Editing a minibinder against a bacterial HD domain-containing protein

The target, a bacterial HD domain-containing protein or one domain of it: MNIITDAMDFATQAHRGQKRKYTGEPYIVHPFAVAGLVRSVVEAEEAIAAAFLHDTVEDCGVPFIVLADRFGRFVADLVEMLTDPSRPEDGNRAMRKRIDLGHTTQACPVAKTIKLADLIDNTKSIVAFDPKFAAVYLEEKRRLLEVLREGDAGLWAIAKELAA

The starting binder, 83 residues long: MSLIEKAIAEYEEKYGKVEVLDIKIIYEDEELGRKLVVVKVRDEKGNIYRLASLQDKILGHLTYTFILDDEKKELVDVIYKKE

The site is mostly helical. Target residues I4, M8, V29, F32, A33, G36 and L37 form a largely nonpolar surface, accompanied by the charged D9, E25, R39, D121 and K124. The binder covers it with five strands and their loops. All structures and outcomes here are computed by a prediction model, and none is measured.

Trial 1. D56N is predicted to be neutral and is not kept. On binder strand 3, the aspartate forms a salt bridge with target K124 but also lies near the like-charged D121. Asparagine gives up both interactions and only grazes target A33 and D121, so the lost attraction and relieved repulsion may cancel.

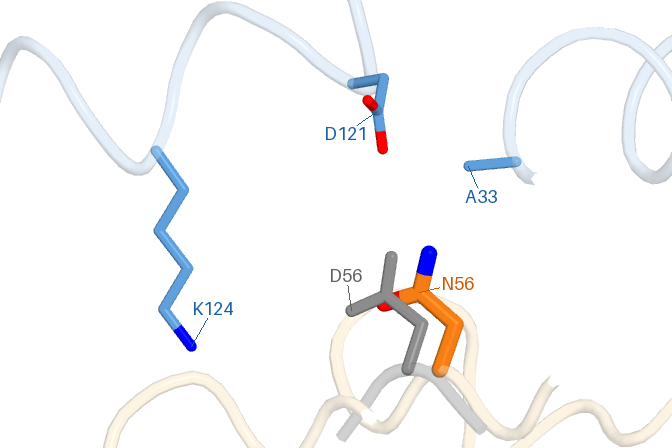
Binder edit D56N near target A33, D121 and K124, with the old side chain gray, the new one orange and target residues blue. Each close-up shows one of several predicted models, with close polar atoms joined by dashes; the discussion ignores those that don't recur across predictions.

Trial 2. L32Q ranks higher and becomes the running best. The loop leucine rests against target T23, whereas glutamine just brushes target F129. Elsewhere, binder Y80 gains hydrogen bonds to the backbone of target G36 and S40. A polar side chain may suit this lightly engaged loop, though its own contacts do not explain the gain.

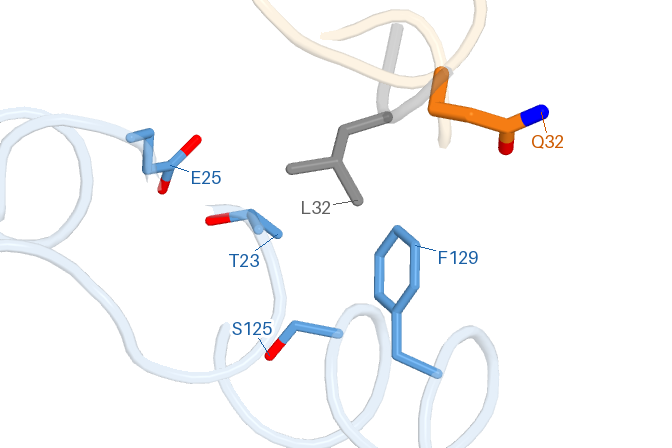
Binder edit L32Q with target T23, E25, S125 and F129.

Trial 3. L68F and L75E together leave the prediction about level, and neither is kept. On strand 4, phenylalanine retains the contact with target M8 and adds T5. The loop glutamate still touches target I4 and forms a salt bridge with R39, while binder L54 loses target F32. The added contacts bring no net benefit, though opposing effects could be hidden within the pair.

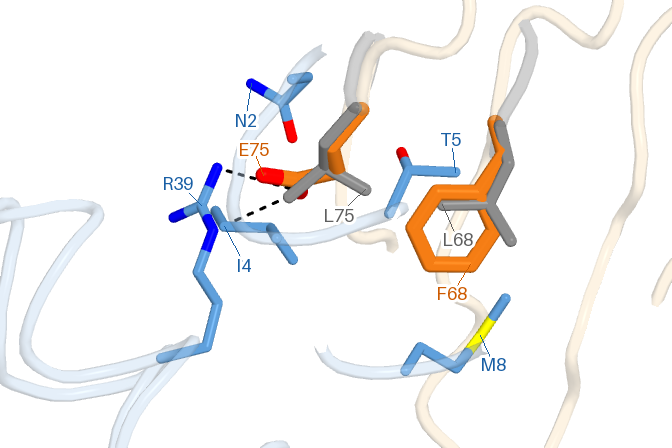
Binder edits L75E and L68F with target N2, I4, T5, M8 and R39.

Trial 4. Y80F ranks about the same, so tyrosine stays. Removing the hydroxyl from this strand 5 residue costs the hydrogen bonds to the backbone of target G36 and S40. The ring also leaves R39 but still lies against S40. Those bonds appear dispensable, which argues against their being the reason for the gain in trial 2.

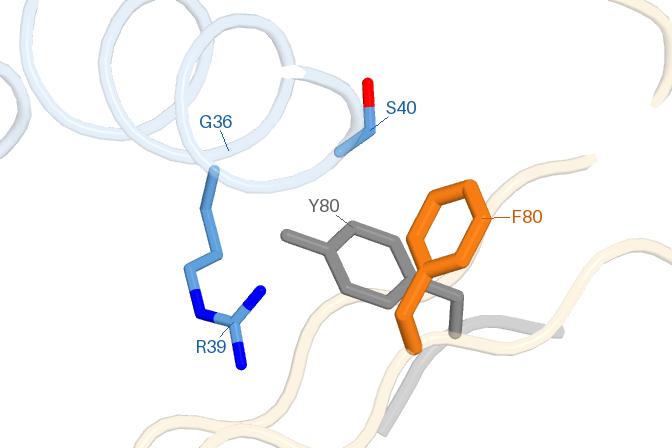
Binder edit Y80F with target G36, R39 and S40.

Trial 5. With L75I, predicted affinity is lower, and the edit is dropped. Isoleucine keeps the leucine's contact with target I4 and adds N2, but binder Y64 loses target A33 and binder Y80 loses its bond to target G36. Branching next to the backbone may suit this loop poorly, even though the side chain's size is unchanged.

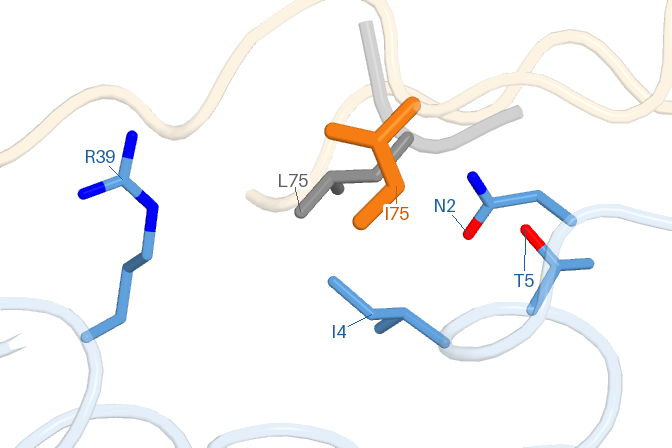
Binder edit L75I with target N2, I4, T5 and R39.

Trial 6. L54F comes out ahead in the prediction and is carried forward. On strand 3, leucine touches target F32 and A33, while phenylalanine initially touches only A33. Nearby packing shifts, with binder F66 gaining target M8 and binder Y64 leaving target A33 and L37. A broad ring may cover the small alanine better, although the contacts alone do not show why it helps.

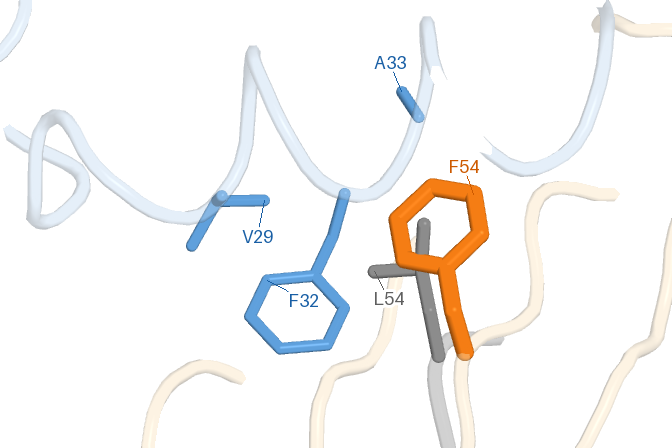
Binder edit L54F with target V29, F32 and A33.

Trial 7. L36N with R50H is far less likely to bind, by the model, and both edits are discarded. Beforehand, binder L36 on strand 2 sits against target V29 and F32, and binder R50 on strand 3 pairs with target D9. Afterwards, the model cannot place the binder reliably. A polar amide facing nonpolar side chains is a plausible cause, but the two edits are not separated.

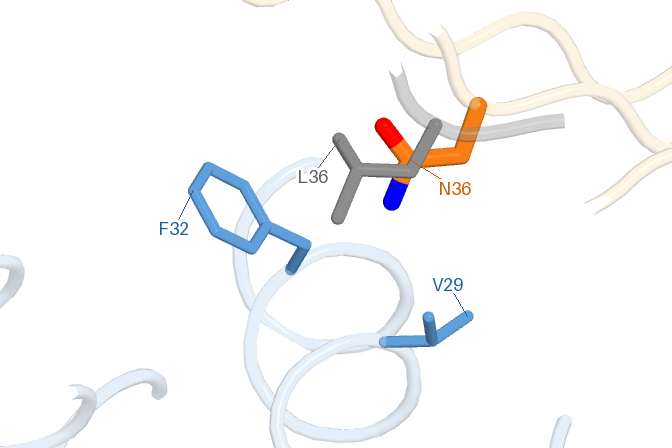
Binder edit L36N with target V29 and F32.

Trial 8. A52L with L75A ranks much lower, leaving the running best unchanged. On strand 3, the new leucine keeps the alanine's contact with target F32 and reaches M8. At binder position 75, packing against target N2 and I4 and a backbone hydrogen bond to T5 give way to faint contact with N2 and T5. Crowding at 52, lost packing at 75, or both could be responsible.

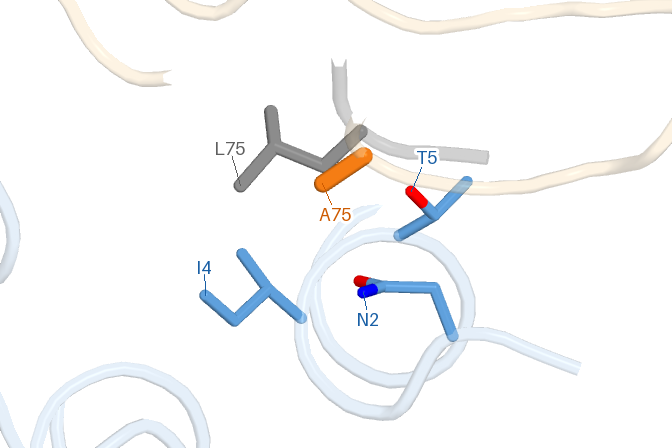
Binder edit L75A with target N2, I4 and T5.

Trial 9. L68K is predicted to be beneficial and joins the running best. Leucine lies against target T5 and M8, but lysine has no lasting target contact. Other strand 4 residues engage instead: binder H61 meets target L37, T63 meets G36 and T65 meets M8, while binder Y64 and F66 lose contacts. Lysine's preference for water may encourage the strand to settle differently, which neither leucine nor phenylalanine would favor.

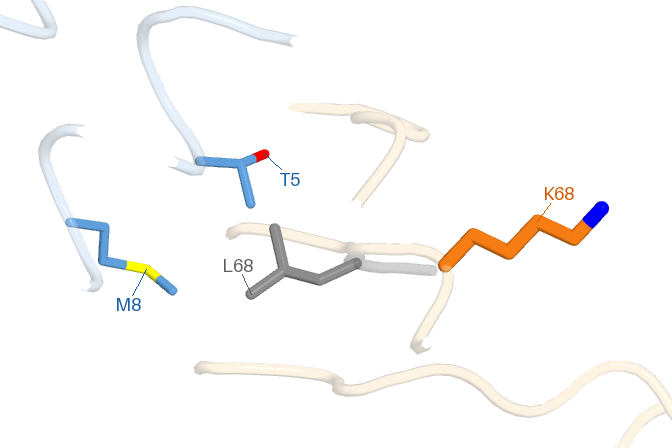
Binder edit L68K with target T5 and M8.

Trial 10. H61Y and K72N together rank higher, and both are kept. On strand 4, histidine touches only target L37. Tyrosine also covers G36, where the lack of a side chain leaves room for a ring, and hydrogen bonds to the backbone of A33. Binder loop residue 72 skims target M1 and N2 both before and after. The contacts point toward the tyrosine, but no trial isolates it.

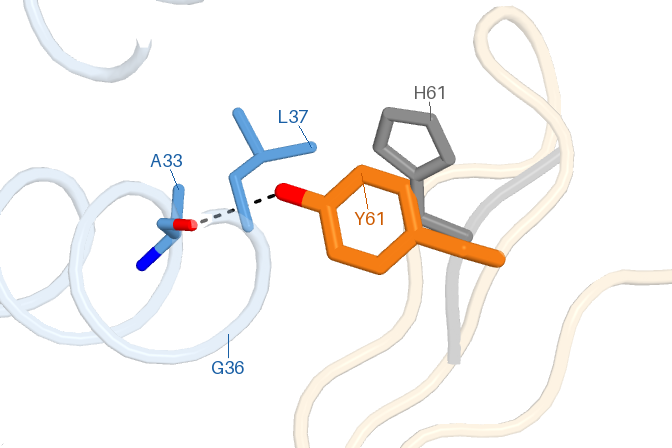
Binder edit H61Y with target A33, G36 and L37.

Trial 11. T65F raises predicted affinity and is adopted. The small, polar threonine on strand 4 reaches only target M8, while phenylalanine nestles among target I4, M8, F32 and F52. The ring probably fills a hydrophobic pocket that threonine leaves largely empty.

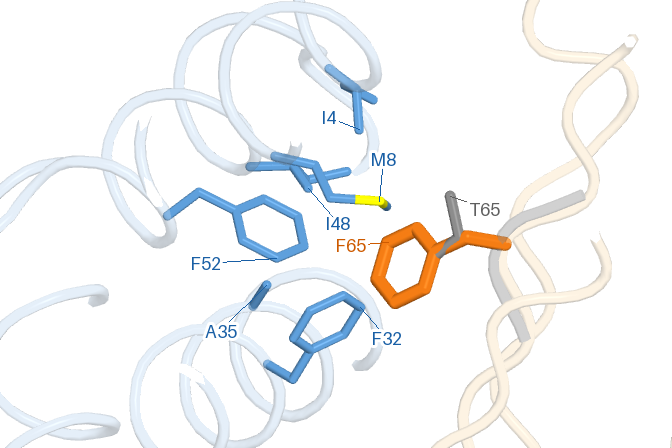
Binder edit T65F with target I4, M8, F32, A35, I48 and F52.

Trial 12. F54Y makes little difference to the ranking, and phenylalanine stays. In the running best, binder F54 now touches target V29, F32 and A33, whereas tyrosine holds only A33. Since both rings do about equally well and phenylalanine outranks leucine, aromatic shape may matter more here than the exact contacts.

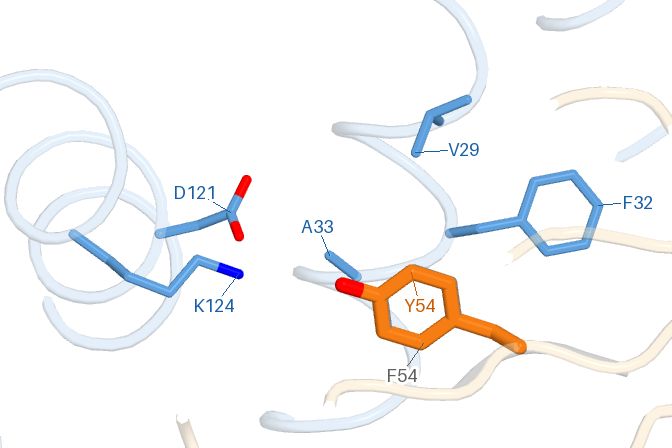
Binder edit F54Y with target V29, F32, A33, D121 and K124.

Trial 13. Y27F with R50V comes out about even in the prediction, so neither is retained. On strand 1, either ring lies against target E25, P26 and V29. Valine loses the arginine's salt bridge with target D9 and makes no steady contact in its place. That bridge seems expendable, at least in this pair, which casts more suspicion on L36N in trial 7.

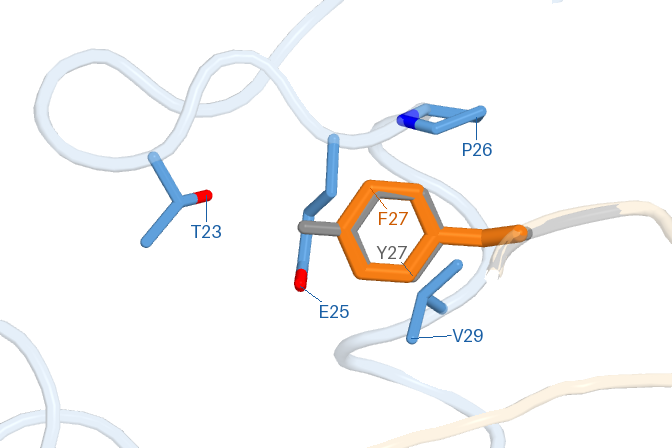
Binder edit Y27F with target T23, E25, P26 and V29.

Trial 14. F65M is predicted to be deleterious and is set aside. Methionine reaches the same target residues as phenylalanine: I4, M8, F32 and F52. The difference presumably lies in the quality of the fit, since a rigid ring can fill the pocket and meet its aromatic walls better than a flexible chain.

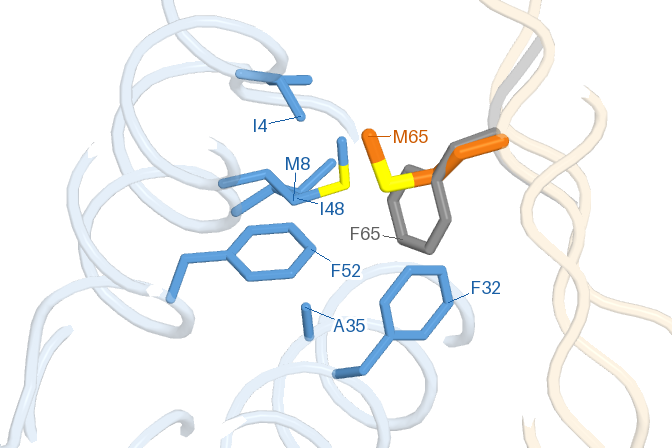
Binder edit F65M with target I4, M8, F32, A35, I48 and F52.

Trial 15. R34E ranks level with the running best and is not kept. The strand 2 arginine forms salt bridges with target E25 and D121 and touches V29, but sits near the positive R20 and K124. Glutamate makes no steady contact, and binder K35 takes over the pairing with target E25. That handover, among mixed charges, may explain why a charge reversal is tolerated.

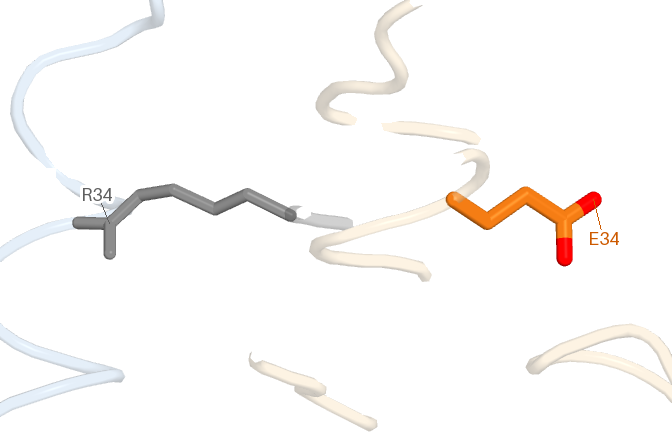
Binder edit R34E, with the old binder overlaid on the new pose and no target residue near enough to draw.

The overall best is the design from trial 11, carrying L32Q, L54F, H61Y, T65F, L68K and K72N. It ranks far higher than the start, and its interface is predicted with confidence.

Its sequence: MSLIEKAIAEYEEKYGKVEVLDIKIIYEDEEQGRKLVVVKVRDEKGNIYRLASFQDKILGYLTYFFIKDDENKELVDVIYKKE

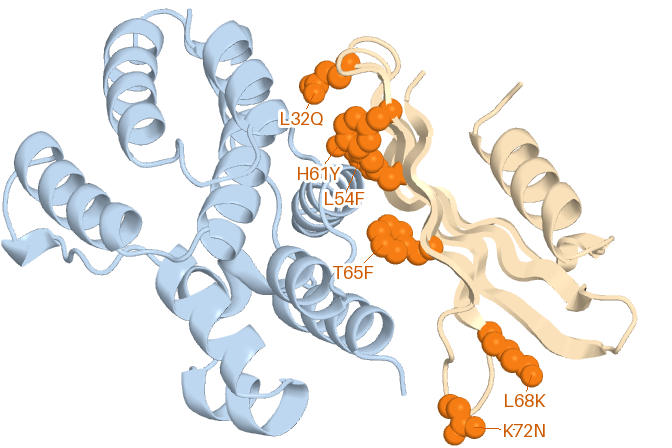
The final complex, with the target pale blue, the binder pale orange and side chains that differ from the start as orange spheres.

The predictions favor a binder that covers this target's nonpolar helical surface with aromatic rings. The clearest preference is for phenylalanine at binder position 65, among target I4, M8, F32 and F52, over either threonine or methionine. Position 54 favors phenylalanine or tyrosine over target A33. Tyrosine at 61, across target G36 and L37, is supported only as part of a pair.

Around this core, the predictions favor glutamine at binder position 32 and lysine at 68 over leucine, although neither makes much contact. They favor keeping L36 against target V29 and F32, a small A52, and L75 beside target I4, though the evidence at 36 and 52 comes from paired edits. Isoleucine at 75 is disfavored, and the pairs L36N with R50H and A52L with L75A are strongly so. The salt bridges from binder positions 34, 50 and 56 and the hydroxyl at 80 can be lost with little predicted cost, so the fit of the nonpolar core appears to matter most.